# Designing a nanobody against pyrin domain-containing protein 1-like

The target is pyrin domain-containing protein 1-like from *Latimeria chalumnae*.

Target sequence: MDKPIKHILYNILSELTGSEPKTFKWMLQDLKVKDGYRNILKGELEEADKCDLTDLLISYYPGGYAAEVMKNVLDVINKKDLAAKLNEEVQRGVNTSSTAT

Starting nanobody, numbered sequentially: DVQLQESGGGLVQAGGSLRLSCAASGSIFSLNVLGWWRQAPGKEREFVARILSSGRIKLADSVKGRFTISIDSAENTLALQMNRLKPEDTAVYYCFAVAGLHYWGQGTQVTVSS

Here is the predicted structure of the unmutated complex.
């Protein structure tokens, strides 16, 4: 069985360096999300470490949506190599879990 | 829609304790994030504590060691135990939940006198 989505998201976040984690959080606050959802509140993102951020993404955006949200932020902050890596890892998990949502 | 209602606020002396409760209209376990925020006069609403559906808890640094967040599954309520209260804790406390959308209670006043 491939890595759980939580570990995939955490590992991608761990590849952000320098000011990139702060930029990621800043963009996540204002990212357009699909109808029925709302952005993570700024107060929760302040001082959030990578574990916190992973947990927040999954909690705010369940059902596989967290990965799409992360990909969209990575695209906006010019980390397209990480966005591609994320997409590849998620597709591997979907292929091994045929009923996953 | 989720309706949230806080109770347990009031006036207390510095060093005292209060326990806030938040009742949810549906099952509290259908909510992905449950938490408490507060707003003092003239300030922005600020994070206090939250618990995720996974059970993972986070408290703001200003309340660590003094406040405890918990879920009472039998009563279908979220609780905030506030100990060693300080005048700086004076605020309206809001219950907060996420299930896609944000849901807020109406707030309960906590006043800590010196």
């Amino acid at each position: 069985m491939d890595k759980p989505i939580k570990h995939i998201l955490y590992n991608i976040l761990s590849e952000l360096t320098g000011s990139e984690p702060k930029t990621f959080k800043w963009m996540l606050q204002d990212l357009k999300v699909k109808d029925g959802y709302r952005n993570i509140l700024k107060g929760e993102l302040e001082e959030a470490d990578k574990c916190d951020l992973t947990d927040l993404l999954i909690s705010y955006y369940p059902g596989g949506y967290a990965a799409e949200v992360m990909k969209n932020v990575l695209d906006v902050i010019n980390k397209k190599d990480l966005a591609a890596k994320l997409n590849e890892e998620v597709q591997r998990g979907v292929n091994t879990s045929s009923t996953a949502t | 829609d989720v309706q949230l209602q806080e109770s347990g606020g009031g006036l207390v002396q510095a060093g005292g304790s209060l326990r806030l409760s938040c009742a949810a209209s549906g099952s509290i376990f259908s909510l992905n994030v449950l938490g408490w925020w507060r707003q003092a006069p003239g300030k922005e609403r600020e994070f206090v504590a939250r618990i995720l559906s996974s059970g993972r808890i986070k408290l703001a640094d200003s309340v660590k060691g003094r406040f405890t967040i918990s879920i009472d599954s039998a009563e279908n309520t979220l609780a905030l135990q506030m100990n060693r209260l300080k005048p700086e804790d004076t605020a309206v406390y809001y219950c907060f939940a996420v299930a896609g959308l944000h849901y807020w209670g109406q707030g309960t006043q906590v006043t800590v006198s010196s």

All structures and binding outcomes here are computed predictions, with no measurements behind them.

## 1. V33→F

The binder's V33, in CDR1, rests against target Y60. If the baseline (the best design so far) acquires V33→F, which way does predicted binding move?

Result: Sharply downward. The variant has no reliable docked position, perhaps because a rigid phenyl ring crowds the space beside Y60.

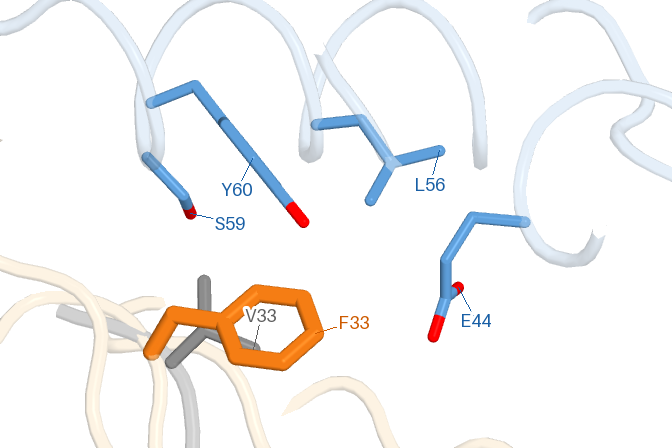
V33→F near target E44, L56, S59 and Y60, with the old side chain gray, the new one orange and target residues blue. In every panel, a dashed line is a polar contact in that particular model; the text follows the consensus of the predictions, so the two can differ.

## 2. V98→L

Binder V98, in CDR3, also touches target Y60. Compared with the baseline, does V98→L improve predicted binding?

Result: No, it declines steeply, and the modelled complex becomes uncertain. Leucine is still hydrophobic but branches farther from the backbone, so its particular shape may fit poorly.

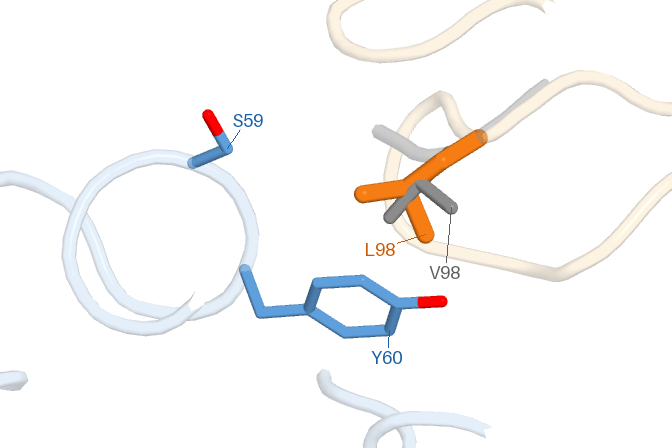
V98→L beside target S59 and Y60.

## 3. V98→T

Threonine keeps the shape of the valine touching target Y60 but trades a methyl for a hydroxyl. Is V98→T a predicted upgrade?

Result: No, it is a sideways move, and valine stays. T98 still meets Y60, suggesting that the position tolerates some polarity.

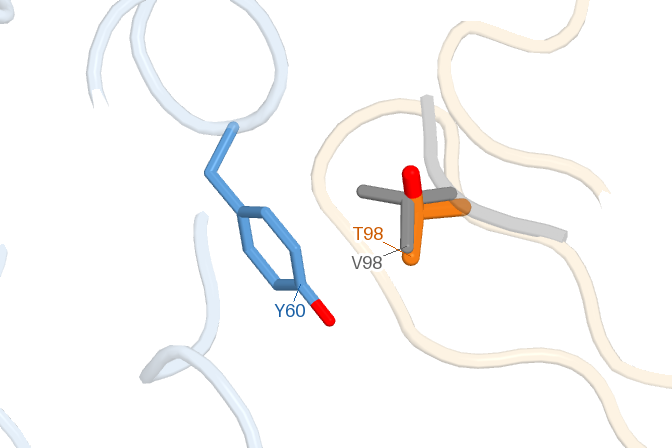
V98→T beside target Y60.

## 4. N32→A, F96→W, G100→L

In CDR1, N32 hydrogen-bonds to the backbone of target S59. In CDR3, F96 touches target L41, and G100 makes a backbone-to-backbone hydrogen bond with target R38. Where do N32→A, F96→W and G100→L together send predicted binding?

Result: Far downward, with no dependable binding arrangement. Alanine lacks asparagine's hydrogen-bonding amide and the other edits add bulk, but their effects cannot be separated.

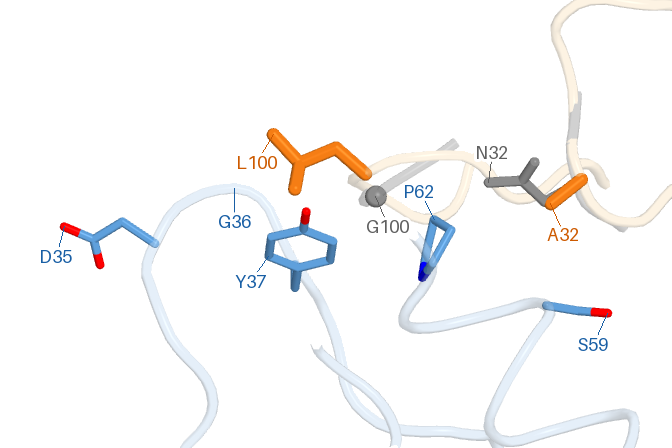
G100→L and N32→A, overlaid on the baseline's pose near target G36, Y37 and S59.

## 5. R56→Y, F96→S, G100→Y

R56, in CDR2, forms salt bridges with target D52 and D55, while F96 and G100 meet target L41 and R38. Does combining R56→Y, F96→S and G100→Y improve on the baseline's predicted binding?

Result: No, it falls a long way, and the docking is unresolved. Losing the positive charge, the ring against L41 or glycine's flexibility could each contribute.

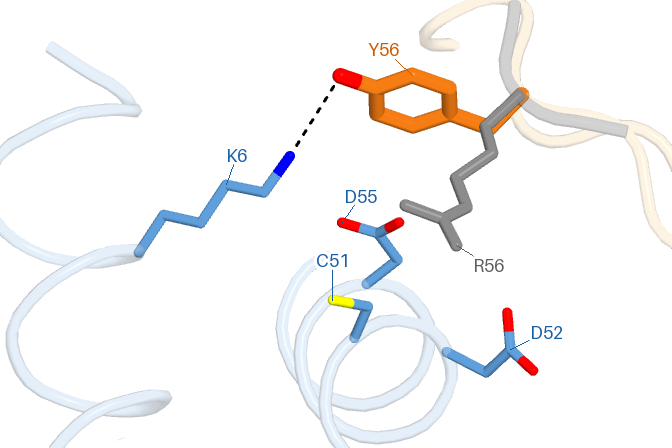
R56→Y near target K6, D52 and D55.

## 6. L101→Y

L101, in CDR3, lies against G36 and R38 in a target loop. Is L101→Y an upgrade for predicted binding?

Result: No, it is a large downgrade. The nanobody finds no convincing placement; this loop may suit leucine's compact, nonpolar shape better than a long ring.

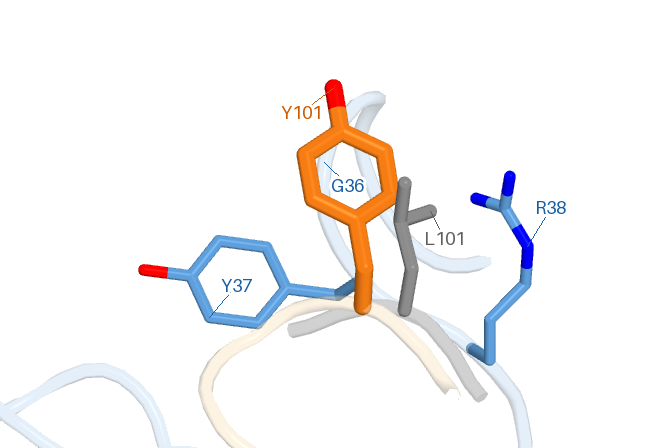
L101→Y beside target G36, Y37 and R38.

## 7. F96→Y, V98→T, H102→R

In CDR3, F96 touches target L41 and V98 target Y60. H102 contacts target R38 and L41 and hydrogen-bonds to the backbone of target N39. Which way does predicted binding move with F96→Y, V98→T and H102→R?

Result: Steeply downward, leaving the complex ill defined. V98→T was neutral alone, so suspicion falls on the other edits: a hydroxyl added near hydrophobic L41, or a positive charge near R38.

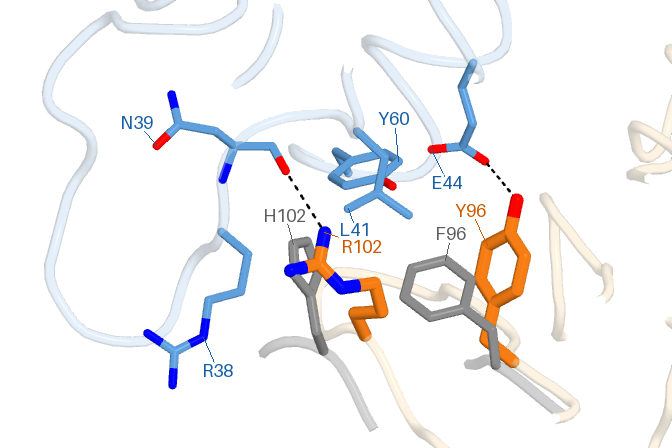
H102→R and F96→Y near target R38, N39, L41, E44 and Y60.

## 8. F29→S

F29, in CDR1, makes no lasting contact with the target. Against the baseline, does F29→S improve predicted binding?

Result: Yes, greatly, and this variant becomes the baseline. S29 also has no stable target contact, but binder R50 now leans on target L56, and binder K58 on target D52. The effect seems indirect, perhaps through the shape of CDR1; the contacts alone do not explain its size.

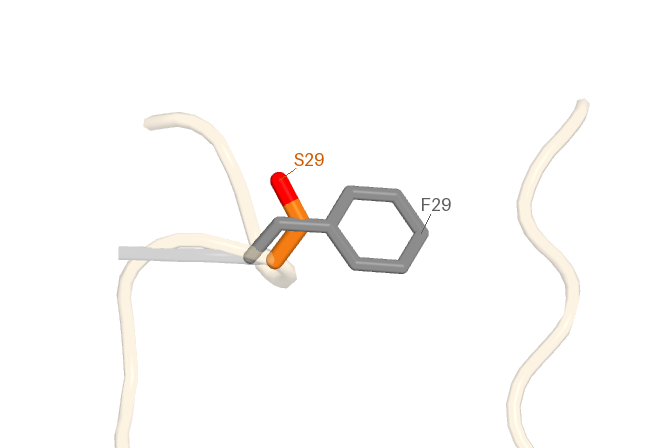
F29→S, with no target residue close enough to be drawn.

## 9. R50→I

R50, in CDR2, forms a salt bridge with target E44 and touches target L56. Is R50→I a predicted upgrade?

Result: No, it is a severe downgrade, without a trustworthy docked structure. Isoleucine is shorter and uncharged, so it probably replaces neither arginine's reach nor its attraction to this acidic surface.

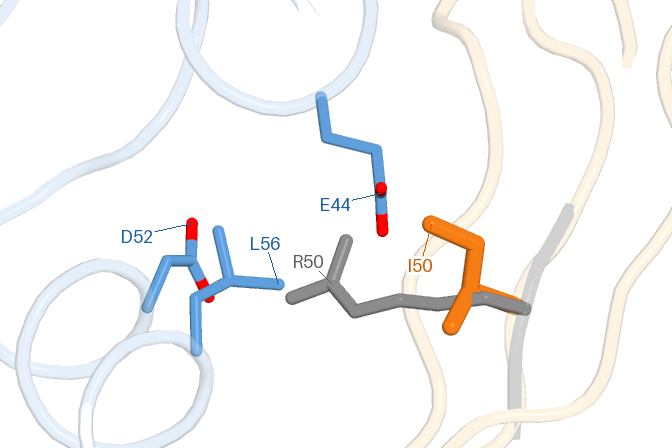
R50→I, overlaid on the baseline's pose near target E44, D52 and L56.

## 10. L52→S, R56→D, L101→V

Binder L52, in CDR2, touches target D55, with which binder R56 forms a salt bridge. L101 meets target G36 and R38. If the baseline acquires L52→S, R56→D and L101→V, where does predicted binding go?

Result: Far downward, and no clear binding mode emerges. An aspartate facing D55 plausibly turns attraction into repulsion, although shortening the leucines may also matter.

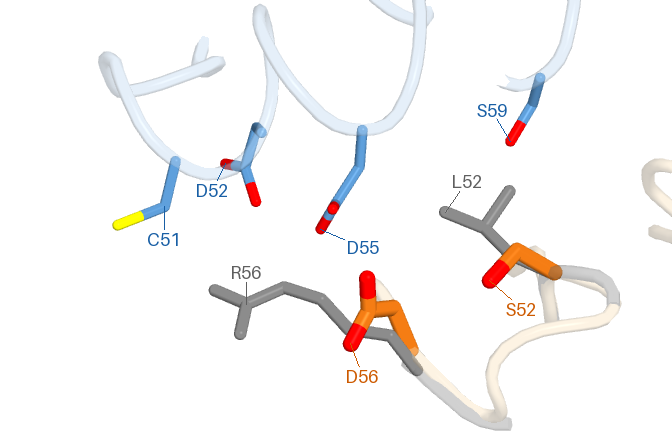
R56→D and L52→S, overlaid on the baseline's pose near target D52, D55 and S59.

## 11. V33→I

Binder V33 still rests against target Y60, and isoleucine extends it by one carbon. Does V33→I improve predicted binding over the baseline?

Result: Yes, it improves, and the edit is carried forward. I33 touches both S59 and Y60 of the target. Binder H102 gains contact and a hydrogen bond with Y60, and binder F96 reaches target E44, while binder F47 loses target G43 and E44. A small aliphatic extension seems to fill space where phenylalanine fits badly.

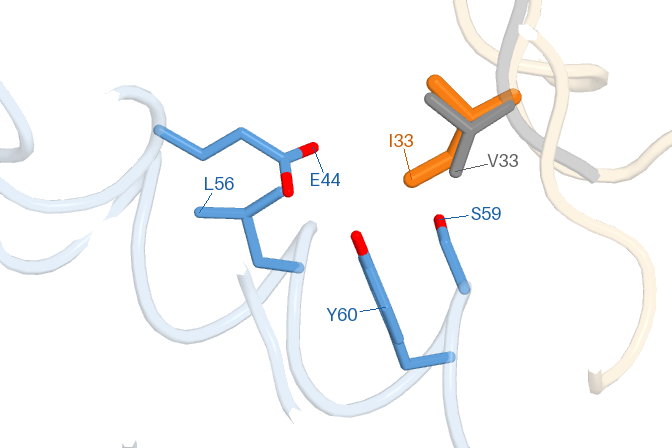
V33→I near target E44, L56, S59 and Y60.

## 12. L101→R

Binder L101 sits against target G36 and R38. Is L101→R an upgrade in predicted binding?

Result: No, it is a major downgrade, and the nanobody's placement becomes doubtful. Arginine could repel R38, but uncharged tyrosine also fares badly, so excess length may be the shared problem.

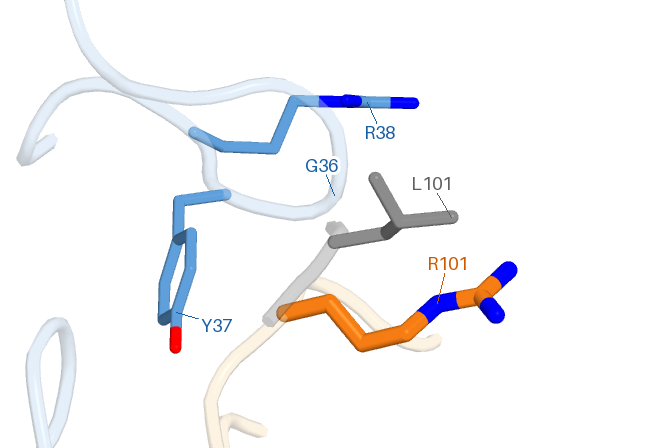
L101→R beside target G36, Y37 and R38.

## 13. L52→N, L59→Y, H102→D

In CDR2, L52 touches target D55 and L59 only grazes target E47. Binder H102 engages target R38, N39, L41 and Y60. In which direction do L52→N, L59→Y and H102→D move predicted binding?

Result: Strongly downward, with no settled complex. Aspartate might attract R38, but it lacks histidine's ring and hydrogen-bond donor. That is a plausible cost, though no edit is tested alone.

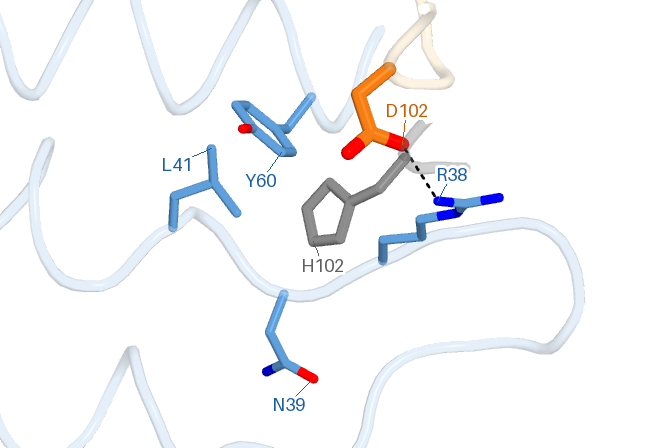
H102→D near target R38, N39, L41 and Y60.

## 14. L59→I

Binder L59 lies at the edge of the interface, brushing target E47. Does L59→I improve on the baseline's predicted binding?

Result: No, the two are on a par, and leucine stays. I59 is just as marginal to E47, so a change in branching probably has little to affect.

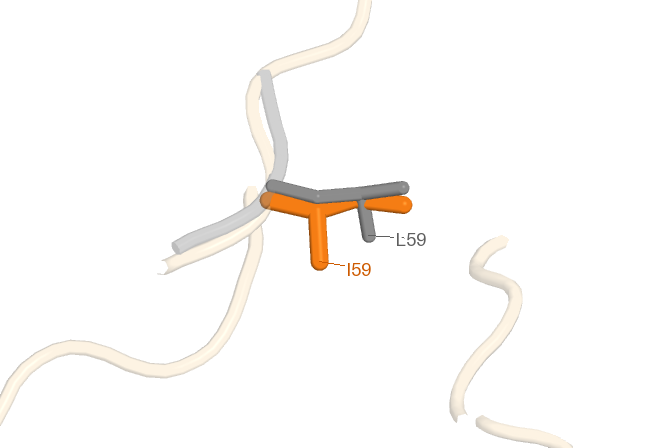
L59→I, with no target residue near enough to be shown.

## 15. I33→R, R50→L, L52→V

Binder I33 contacts target S59 and Y60, binder R50 touches target L56, and binder L52 meets target D55. Is the combination of I33→R, R50→L and L52→V a predicted upgrade?

Result: No, it is a steep downgrade with uncertain docking. Replacing R50 with an aliphatic residue is already costly in variant 9, and a long, charged residue at 33 may compound the damage.

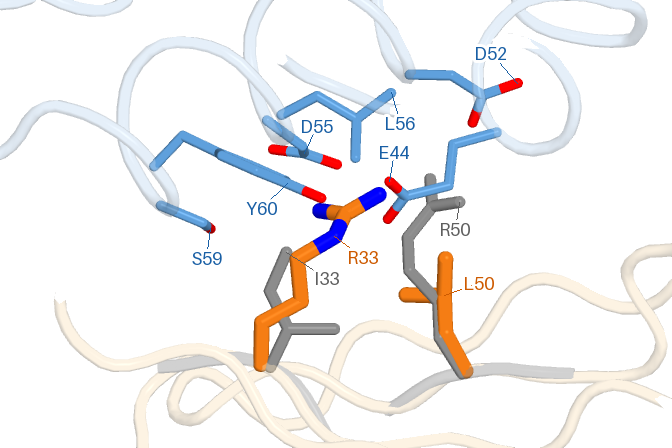
I33→R and R50→L, overlaid on the baseline's pose near target E44, L56, S59 and Y60.

## 16. A99→R

A99, in CDR3, has no persistent target contact. If the baseline acquires A99→R, which way does predicted binding move?

Result: Sharply downward, with no credible bound arrangement. The contacts offer no explanation, though arginine might disturb the shape of CDR3.

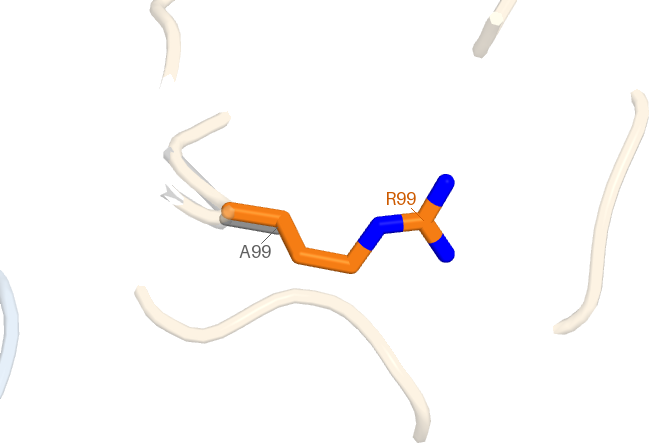
A99→R, overlaid on the baseline's pose, with no target residue close enough to be drawn.

## 17. L31→F, S54→N, V98→Y

Neither L31 in CDR1 nor S54 in CDR2 keeps contact with the target, while V98 touches target Y60. Do L31→F, S54→N and V98→Y together improve predicted binding?

Result: Yes, it improves, and all three edits enter the baseline. Y98 lies against target R38 and Y60 and hydrogen-bonds to the backbone of each. F31 has no stable target contact, and N54 just brushes target D55.

Binder F47 regains target G43, while the contacts of binder F96, G100 and L101 with target E44, R38 and G36, respectively, are lost. Tyrosine's ring and hydroxyl may provide a bridge that leucine cannot, but the gain belongs to the combination.

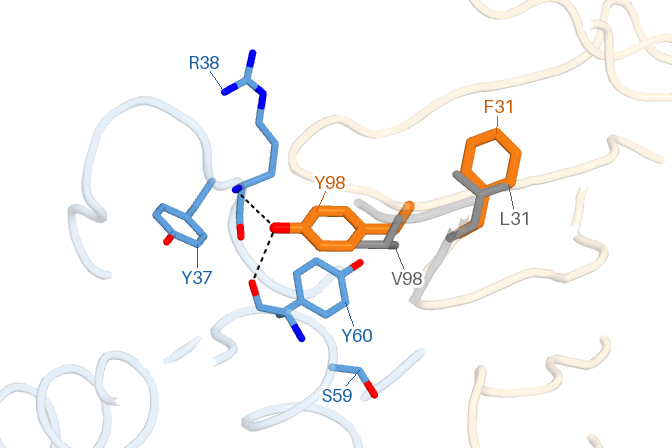
V98→Y and L31→F, with target Y37, R38, S59 and Y60.

## 18. I33→K

Binder I33 nestles against target S59 and Y60. Is I33→K an upgrade for predicted binding?

Result: No, it is a large downgrade, and the docking is unreliable. Lysine probably brings too much length and an awkward charge to a site that suits compact hydrophobic residues.

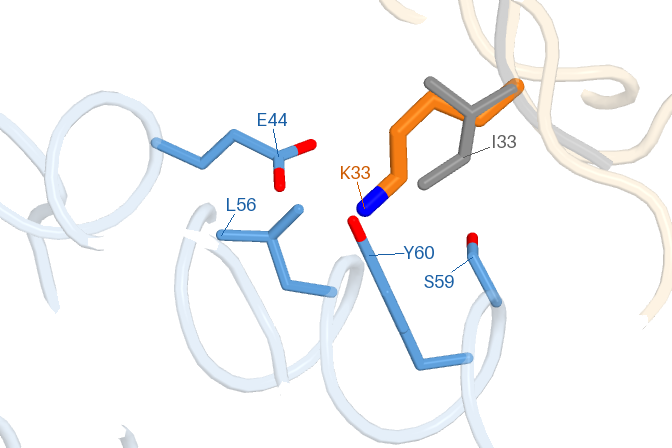
I33→K, overlaid on the baseline's pose near target E44, L56, S59 and Y60.

## What this target wants from a binder

The best design is variant 17, carrying F29→S, L31→F, V33→I, S54→N and V98→Y. Its interface is modelled with confidence, and its predicted binding is far better than the starting design's.

Final sequence: DVQLQESGGGLVQAGGSLRLSCAASGSISSFNILGWWRQAPGKEREFVARILSNGRIKLADSVKGRFTISIDSAENTLALQMNRLKPEDTAVYYCFAYAGLHYWGQGTQVTVSS

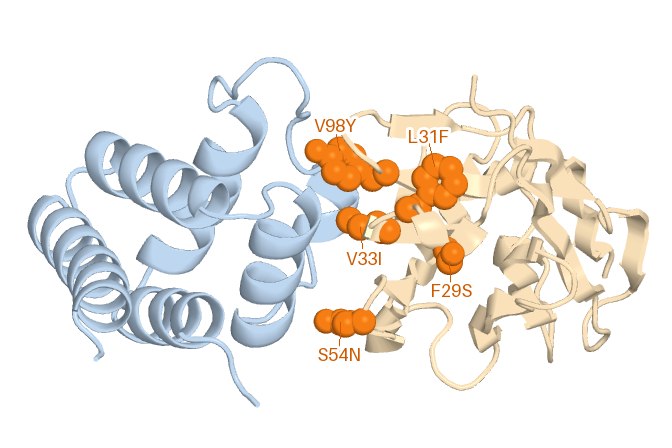
The final complex, with the target pale blue, the binder pale orange and side chains that differ from the start as orange spheres.

Around the target's helical S59 and Y60, the predictions favor a compact, branched hydrophobic residue at binder position 33, ideally isoleucine, beside hydrogen-bonding N32. Position 98 accepts valine or threonine, and the best design uses tyrosine to link target Y60 and R38.

Along the target loop from R38 to L41, they favor keeping binder L101 and H102, with the rings of binder F96, W37 and W104 against L41. The framework tryptophans are never varied, so their importance rests on contacts alone.

On the acidic helical surface, they favor positive side chains: binder R56 pairs with target D55, binder K58 with target D52, and binder R50 reaches target L56. Binder L52 adds contact with D55. Of these, only R50 is tested alone.

Away from the interface, the predictions favor serine over phenylalanine at binder position 29. They argue against phenylalanine or lysine at 33, isoleucine at 50, leucine at 98, arginine at 99, and tyrosine or arginine at 101.